# Side-chain requirements for a minibinder against a Cytophagales thioredoxin family protein

The site considered here, on a thioredoxin family protein from Cytophagales, poses a problem of mixed chemistry. Tryptophan, proline and tyrosine rings lie beside charged side chains and loop backbone, so a binder must cover nonpolar surface without stranding polar groups. All structures and binding effects described here are inferred by computation, not observed experimentally.

Target sequence: MKSTTLLLLFSCLIFIDVRADEPTGIKFFTGSWQDVLTESRRQNKPIFVDFYTNWCPPCRRMAREAFPNVTIGAKFNEHFISYQVNAEIGEGTDLAKRYAVQSYPTALYIIPTGELVHRAVGYAGVKAMLQQANMVLSMREVRRSRRKRISTDNPVSSAIPKQIDSIQTDSIRD

Starting minibinder sequence: DEYDDWYEYDDEELRRIFREFLEFLRERYGREIDRLEELFPDPFHYRGGDMTPEERRRFMEAFREFMREYKRRQ

In silico complex, binder last:
Amino acid sequence: MKSTTLLLLFSCLIFIDVRADEPTGIKFFTGSWQDVLTESRRQNKPIFVDFYTNWCPPCRRMAREAFPNVTIGAKFNEHFISYQVNAEIGEGTDLAKRYAVQSYPTALYIIPTGELVHRAVGYAGVKAMLQQANMVLSMREVRRSRRKRISTDNPVSSAIPKQIDSIQTDSIRD
Amino acid sequence: DEYDDWYEYDDEELRRIFREFLEFLRERYGREIDRLEELFPDPFHYRGGDMTPEERRRFMEAFREFMREYKRRQ
């Protein structure tokens, strides 16, 4: 009884502990834009999107200073799905056009519906980036989307079939 | 790496350094840098655009030259 139950619990705890040990900078999601939107809806988390280009001194400064910062990582990994978009390559070109991104780096904050709620042009340091994240998390639209339990029951996107297939263009124009 | 000088300074000082750098370029190249100032008005964002690999190389080389002199005066 006790010994068998203890062994099973111990095995579960070992798996959990191994995966959660290291404080890190931002962990960027890997996948397509559709995968990011799906994950945002699944977790009820807003999306932080970093738009960059291959040659961009301020983008490099942001990546060197902010992305590996553990305080930034703790804030962003807990509250956002973080994603990077190279505006010069593949679907990143179309996404940059869709969101009218013309300067780099540009941060977009997008809620699970695909709606843009905040745009921050440029990188002005770690403190400013934390303040930016806190301001976004305080927005009514963001708090409302984080509390919803609609991701499993009645998907809103299925209720608006024709505009959603166009990469959510209508609901994203801010 | 080629971006090292961009990491070394806080935001306030980098803004001042970059303004001095643009003045340095203006004195040497005149209106040739009008497009650069449009594309790169401050050190915190790059407006994108079609800087050729050669223009990018010239920019970074000029910035390194400026920074060597700037540091020498410090």
């Amino acid at each position: 009884m006790k010994s068998t139950t203890l062994l099973l619990l111990f095995s579960c705890l070992i798996f959990i502990d191994v995966r959660a040990d290291e404080p890190t900078g931002i962990k960027f999601f890997t996948g397509s834009w559709q995968d990011v939107l799906t994950e945002s809806r699944r977790q009820n988390k807003p999306i932080f999107v970093d738009f960059y280009t291959n040659w961009c001194p301020p983008c490099r400064r942001m990546a060197r200073e902010a992305f590996p910062n553990v305080t930034i990582g703790a804030k962003f990994n807990e509250h956002f799905i973080s994603y990077q978009v190279n505006a010069e390559i593949g679907e990143g070109t179309d996404l940059a056009k869709r969101y009218a991104v013309q300067s780099y780096p540009t941060a977009l904050y997008i809620i699970p519906t695909g709606e843009l709620v905040h745009r921050a042009v440029g990188y002005a340091g770690v403190k400013a980036m934390l303040q930016q994240a806190n301001m976004v998390l305080s927005m009514r639209e963001v708090r409302r989307s984080r509390r919803k339990r609609i991701s499993t029951d009645n998907p809103v996107s299925s209720a608006i079939p024709k505009q959603i297939d166009s990469i959510q263009t209508d609901s994203i124009r801010d | 790496d080629e971006y090292d000088d961009w990491y070394e300074y806080d935001d306030e000082e980098l803004r001042r350094i970059f303004r001095e750098f643009l003045e340095f370029l203006r004195e040497r190249y005149g209106r040739e840098i009008d497009r650069l100032e449009e594309l790169f008005p401050d050190p915190f964002h790059y407006r994108g655009g079609d800087m050729t690999p050669e223009e990018r190389r010239r920019f970074m080389e000029a910035f390194r030259e400026f920074m060597r002199e700037y540091k020498r005066r410090q």

Each variant of the 74-residue binder is compared with its template, the best design up to that point.

## 1. p.Tyr9Trp

Binder Tyr9, in a loop, makes a backbone hydrogen bond to target Arg61. For p.Tyr9Trp, we would expect much weaker binding than the template's. No reliable bound arrangement emerges. Since the original contact uses backbone, the larger ring may instead disturb the loop's shape.

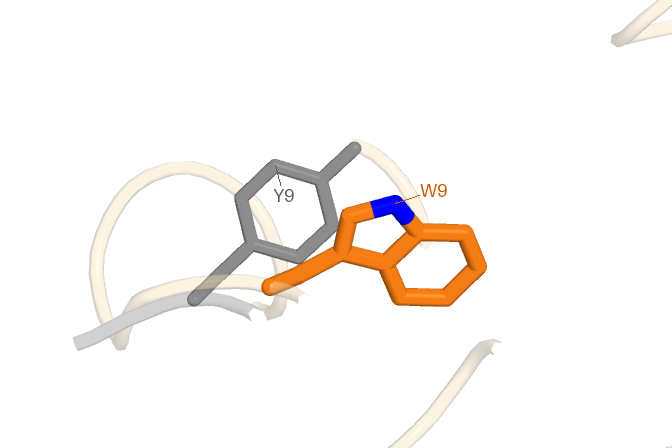
The p.Tyr9Trp site, with the old side chain gray and the new one orange; target residues, otherwise blue, are too distant to appear. Dashes in these pictures mark polar contacts in a single prediction; a bond that most other predictions lack is treated as absent in the text.

## 2. p.Leu14Thr and p.Met60Tyr

Binder Leu14 (helix 2) rests against target Arg61, and Met60 (helix 4) against target Trp55. Together, these mutations likely disfavor complex formation. Thr14 hydrogen-bonds to Arg61, but Tyr60 finds no lasting partner, and binder Tyr3 and Phe40 lose target Arg60 and Pro58, respectively. Lost packing may outweigh the gains, although neither mutation can be blamed alone.

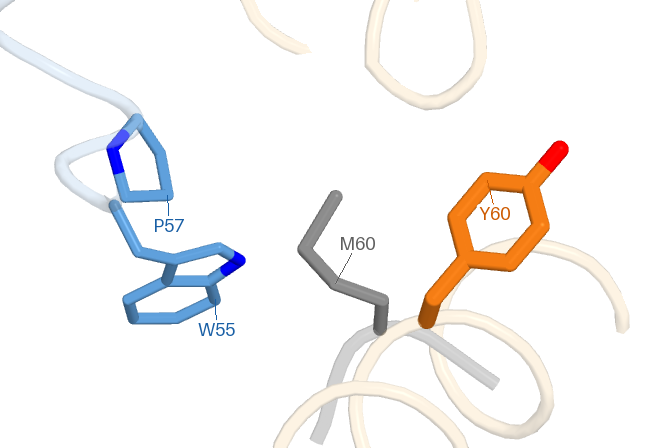
The p.Met60Tyr site with target Trp55 and Pro57.

## 3. p.Tyr9Thr

A small, branched residue replaces binder Tyr9, whose backbone bonds to target Arg61. When p.Tyr9Thr is modeled, the complex is destabilized. The bond survives and binder Tyr3 gains one to target Trp55, but binder Leu14 and Phe40 part from Arg61 and Pro58. As with tryptophan, the result suggests that tyrosine better supports the surrounding structure.

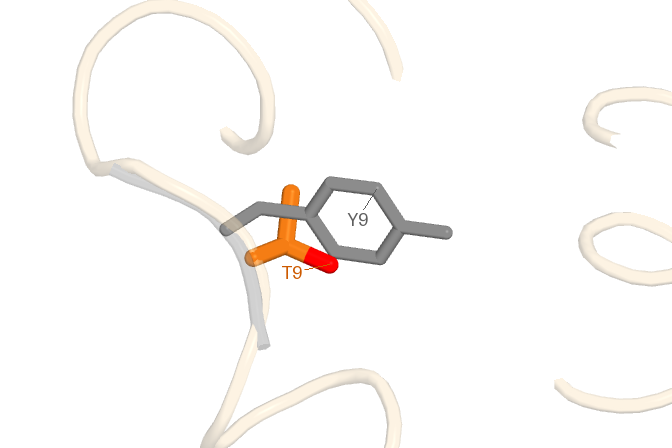
The p.Tyr9Thr site, with no target residue near enough to draw.

## 4. p.His45Gly and p.Met60Phe

Binder His45, in a loop, touches target Val121, while Met60 touches target Trp55. We would expect this variant to bind far more weakly than the template. Its placement on the target is uncertain. Glycine may loosen the loop, or a rigid ring may fit poorly where methionine can bend.

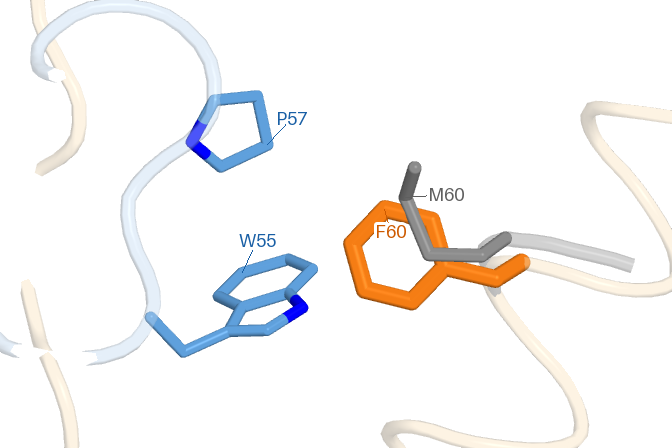
The p.Met60Phe site with target Trp55 and Pro57, the variant superimposed on the template's pose.

## 5. p.Tyr3Phe and p.Arg56Lys

Binder loop residue Tyr3 lies against target Pro57 and Arg60. In helix 4, binder Arg56 contacts target Trp55 and forms a salt bridge with Glu88. The two mutations likely favor complex formation, and both enter the template. Phe3 keeps its partners and adds Trp55, while Lys56 retains Trp55 but loses the salt bridge. Broader nonpolar contact at position 3 plausibly offsets that loss, though the contributions are not separated.

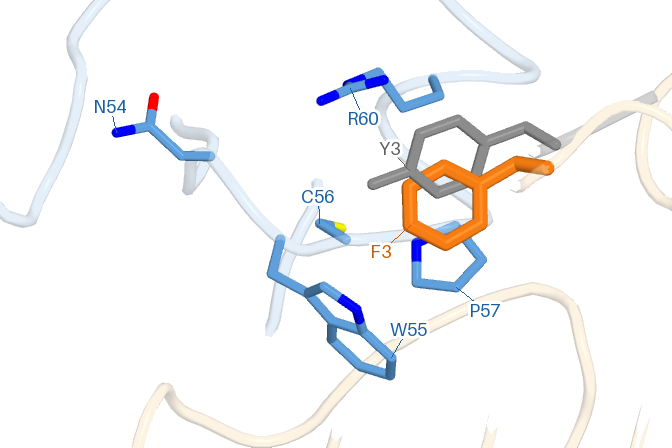
The p.Tyr3Phe site with target Asn54, Trp55, Cys56, Pro57 and Arg60.

## 6. p.Leu14Phe

An aromatic ring replaces binder Leu14, which leans on target Arg61. In the model, p.Leu14Phe greatly destabilizes the complex. Phe14 only grazes Arg61, and a new salt bridge from binder Asp1 to target Arg64 does not compensate. The ring may be too bulky for helix 2 to sit as before.

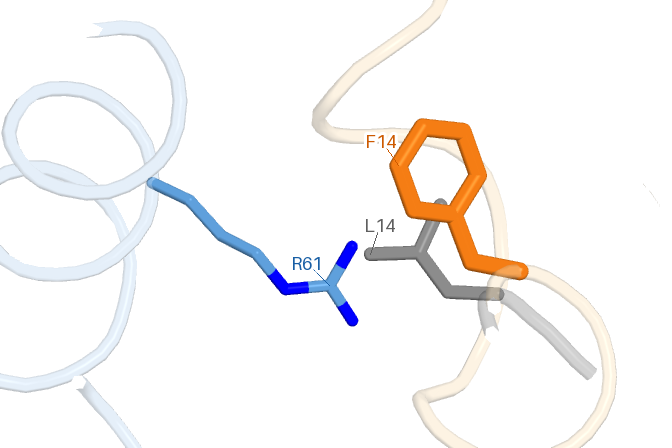
The p.Leu14Phe site with target Arg61.

## 7. p.Phe44Glu

Binder loop residue Phe44 lies against target Tyr123, and their backbones share a hydrogen bond. With p.Phe44Glu, expected binding is much weaker than the template's. No dependable binding geometry is found. Glutamate probably removes useful aromatic packing while introducing a charge that is costly to bury.

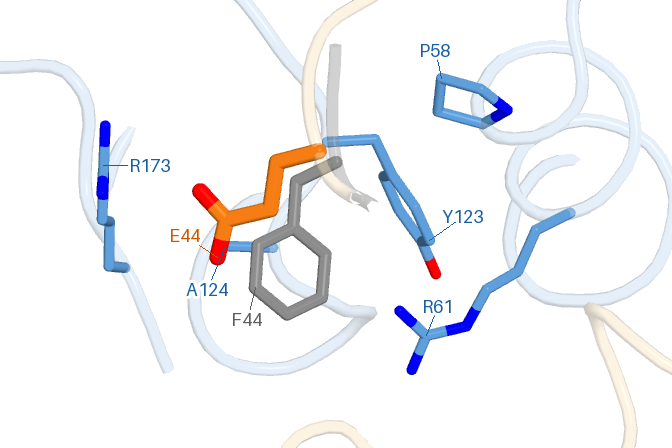
The p.Phe44Glu site with target residues including Pro58, Arg61, Tyr123 and Ala124.

## 8. p.His45Ile

Binder His45, in contact with target Val121, becomes aliphatic. This mutation likely favors complex formation and is carried forward. Ile45 merely brushes target Pro58, Ser103, Tyr104, Val121 and Gly122, while target Arg61 now meets binder Phe44 instead of Leu14. Such light contacts hardly explain the gain; a β-branched residue may help hold the loop in a suitable shape.

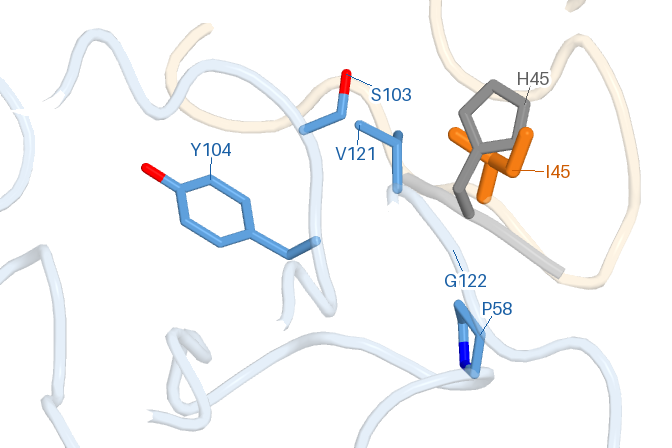
The p.His45Ile site with target Pro58, Ser103, Tyr104, Val121 and Gly122.

## 9. p.Phe44Trp and p.Tyr46Lys

Binder Phe44 touches target Arg61 and Tyr123. Its loop neighbor Tyr46 covers target Trp55, Cys56 and Pro58 and pairs with the backbone of Tyr104. When both mutations are modeled, the complex is severely destabilized. The binder cannot be placed reliably, perhaps because tryptophan crowds the loop, lysine cannot replace a ring on nonpolar surface, or both.

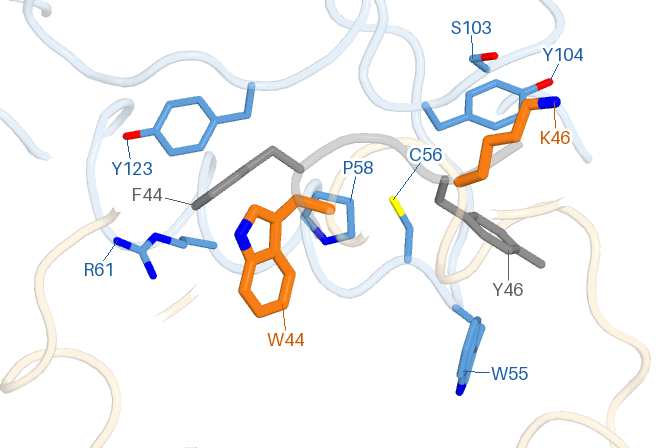
The p.Phe44Trp and p.Tyr46Lys sites, superimposed on the template's pose, with target residues including Trp55, Pro58, Arg61, Tyr104 and Tyr123.

## 10. p.Lys56Met

Binder Lys56 lies along target Trp55, and methionine offers similar length without charge. We would expect p.Lys56Met to bind much more weakly than the template. Met56 still meets Trp55, so the contacts leave the result unexplained. A positive charge may matter through longer-range attraction to target Glu88.

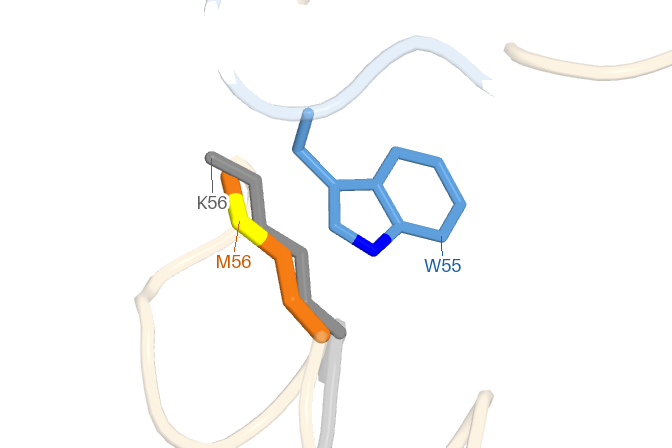
The p.Lys56Met site with target Trp55.

## 11. p.Glu2Lys and p.Tyr7Asn

Binder loop residue Glu2 skims target Trp55, whereas Tyr7 (helix 1) spans target Arg60, Arg61 and Arg64. This pair of mutations likely disfavors complex formation. Lys2 remains peripheral, and Asn7 loses Arg60. A short amide probably covers the arginines less well than a ring, although the charge reversal could also contribute.

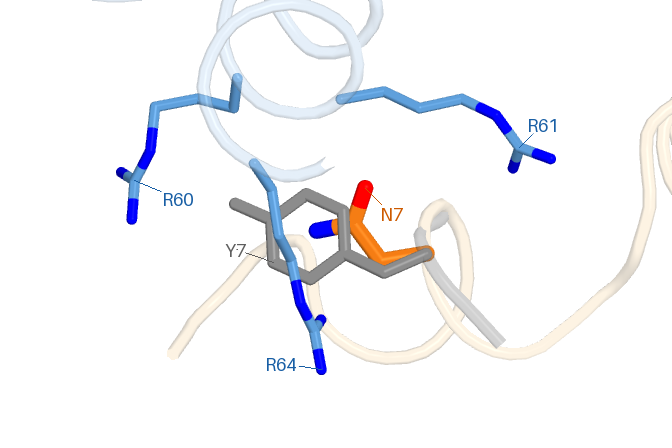
The p.Tyr7Asn site with target Arg60, Arg61 and Arg64.

## 12. p.Tyr46Glu and p.Gly48Asp

Binder Tyr46 engages target Trp55, Cys56, Pro58 and the Tyr104 backbone, while Gly48, in the same loop, scarcely reaches target Gln102 and Tyr104. Modeling these mutations strongly destabilizes the complex. No well-defined docking remains. Losing the ring, desolvating carboxylates and restricting a flexible backbone are all plausible costs.

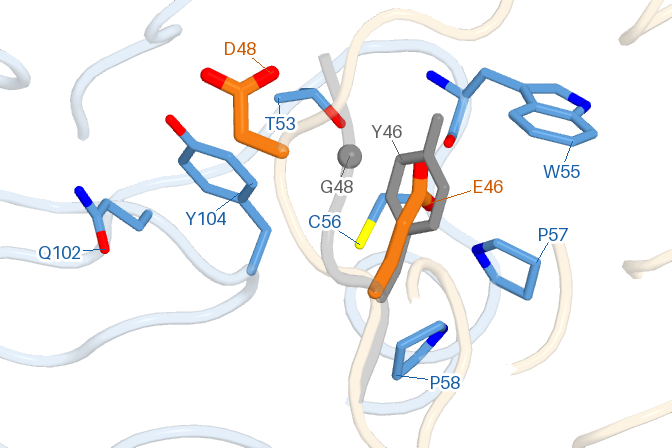
The p.Tyr46Glu and p.Gly48Asp sites with target residues including Trp55, Cys56, Pro58, Gln102 and Tyr104.

## 13. p.Tyr7Pro and p.Phe59Tyr

Binder Tyr7 lies across the target's arginine cluster, and Phe59 (helix 4) contacts target Trp55. Expected binding for this variant falls far below the template's. Tyr59 retains Trp55, but Pro7 only grazes target Arg64. Despite new contacts elsewhere, binder Trp6 loses its backbone hydrogen bond to target Arg61. Proline may distort helix 1, though its effect is not isolated.

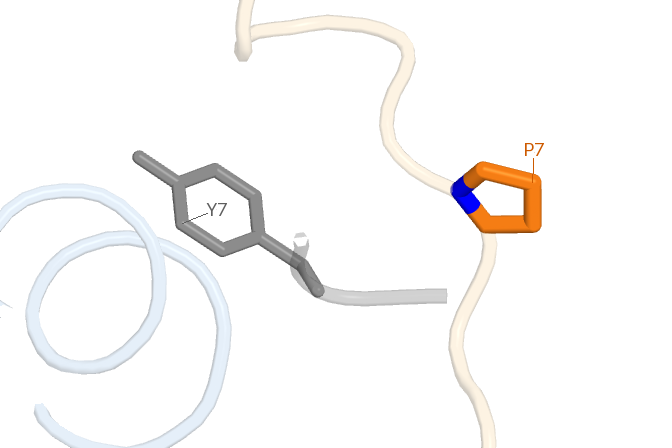
The p.Tyr7Pro site, with the old binder superimposed on the new pose and no target residue near enough to draw.

## 14. p.Asp10Glu

Binder loop residue Asp10 makes marginal contact with target Arg61. Lengthening it to glutamate likely leaves complex formation essentially unaffected, and the template is kept. Glu10 is equally peripheral, consistent with an unchanged charge at the interface's edge.

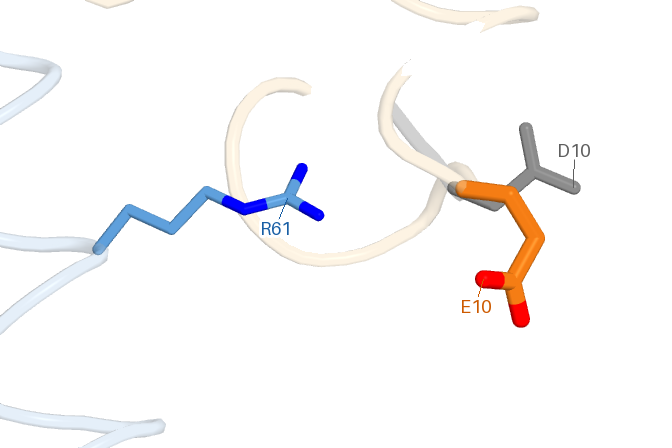
The p.Asp10Glu site with target Arg61.

## 15. p.Asp11Arg and p.Lys56Arg

Binder Asp11 (helix 2) forms a salt bridge with target Arg61 but sits near the like-charged target Glu65. Binder Lys56 touches target Trp55. When both mutations are modeled, the complex is stabilized, and both are retained. Arg11 gives up the bridge, hydrogen-bonds to the backbones of target Tyr123 and Ala124, and rests against Ala124. Arg56 recovers its bridge to target Glu88, and binder Phe40 contacts target Pro58. Relieved repulsion and added polar bonds may both contribute.

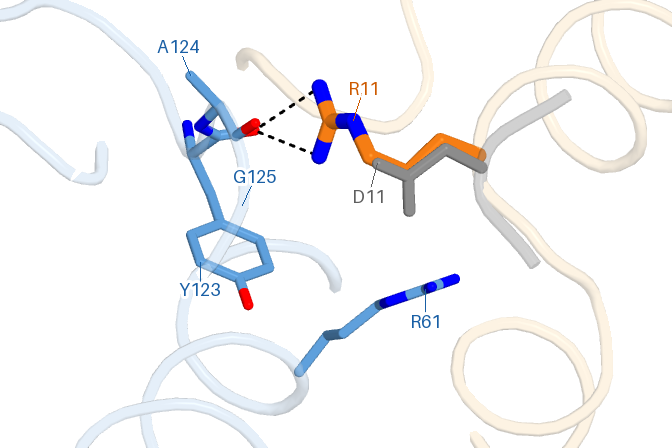
The p.Asp11Arg site with target Arg61, Tyr123, Ala124 and Gly125.

## The resulting design and the target's preferences

Variant 15 is the best overall, with predicted binding far stronger than the starting design's. It carries p.Tyr3Phe, p.Asp11Arg and p.His45Ile, with position 56 restored to arginine.

Final sequence: DEFDDWYEYDREELRRIFREFLEFLRERYGREIDRLEELFPDPFIYRGGDMTPEERRRFMEAFREFMREYKRRQ

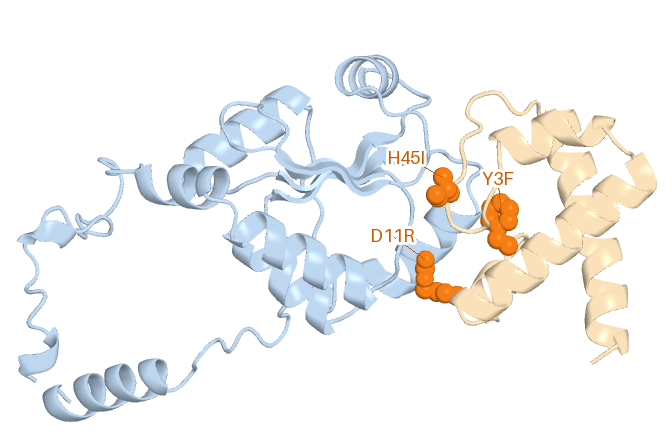
The final complex, with the target pale blue, the binder pale orange and side chains that differ from the start as orange spheres.

The predictions favor a largely nonpolar cover for target Trp55, Pro57 and Pro58, supplied by binder Phe3, Trp6, Phe40, Tyr46, Met51, Phe59 and Met60, although not all are tested individually. They also favor a Phe44–Ile45–Tyr46 loop, whose aromatic residues pair with the target backbone at Tyr123 and Tyr104. Around this core, the preferred binder has a tyrosine at 7 across the target's arginines, tyrosine at 9, leucine at 14, arginine at 11 reaching target backbone, and a positive side chain at 56 near target Glu88.

The same predictions argue against enlarging binder residues 9 or 14, shrinking 9, placing an acid at 44, or neutralizing 56. On the less certain evidence of paired mutations, they also discourage charge at 46, glycine at 45, asparagine or proline at 7, and aromatic rings at 60.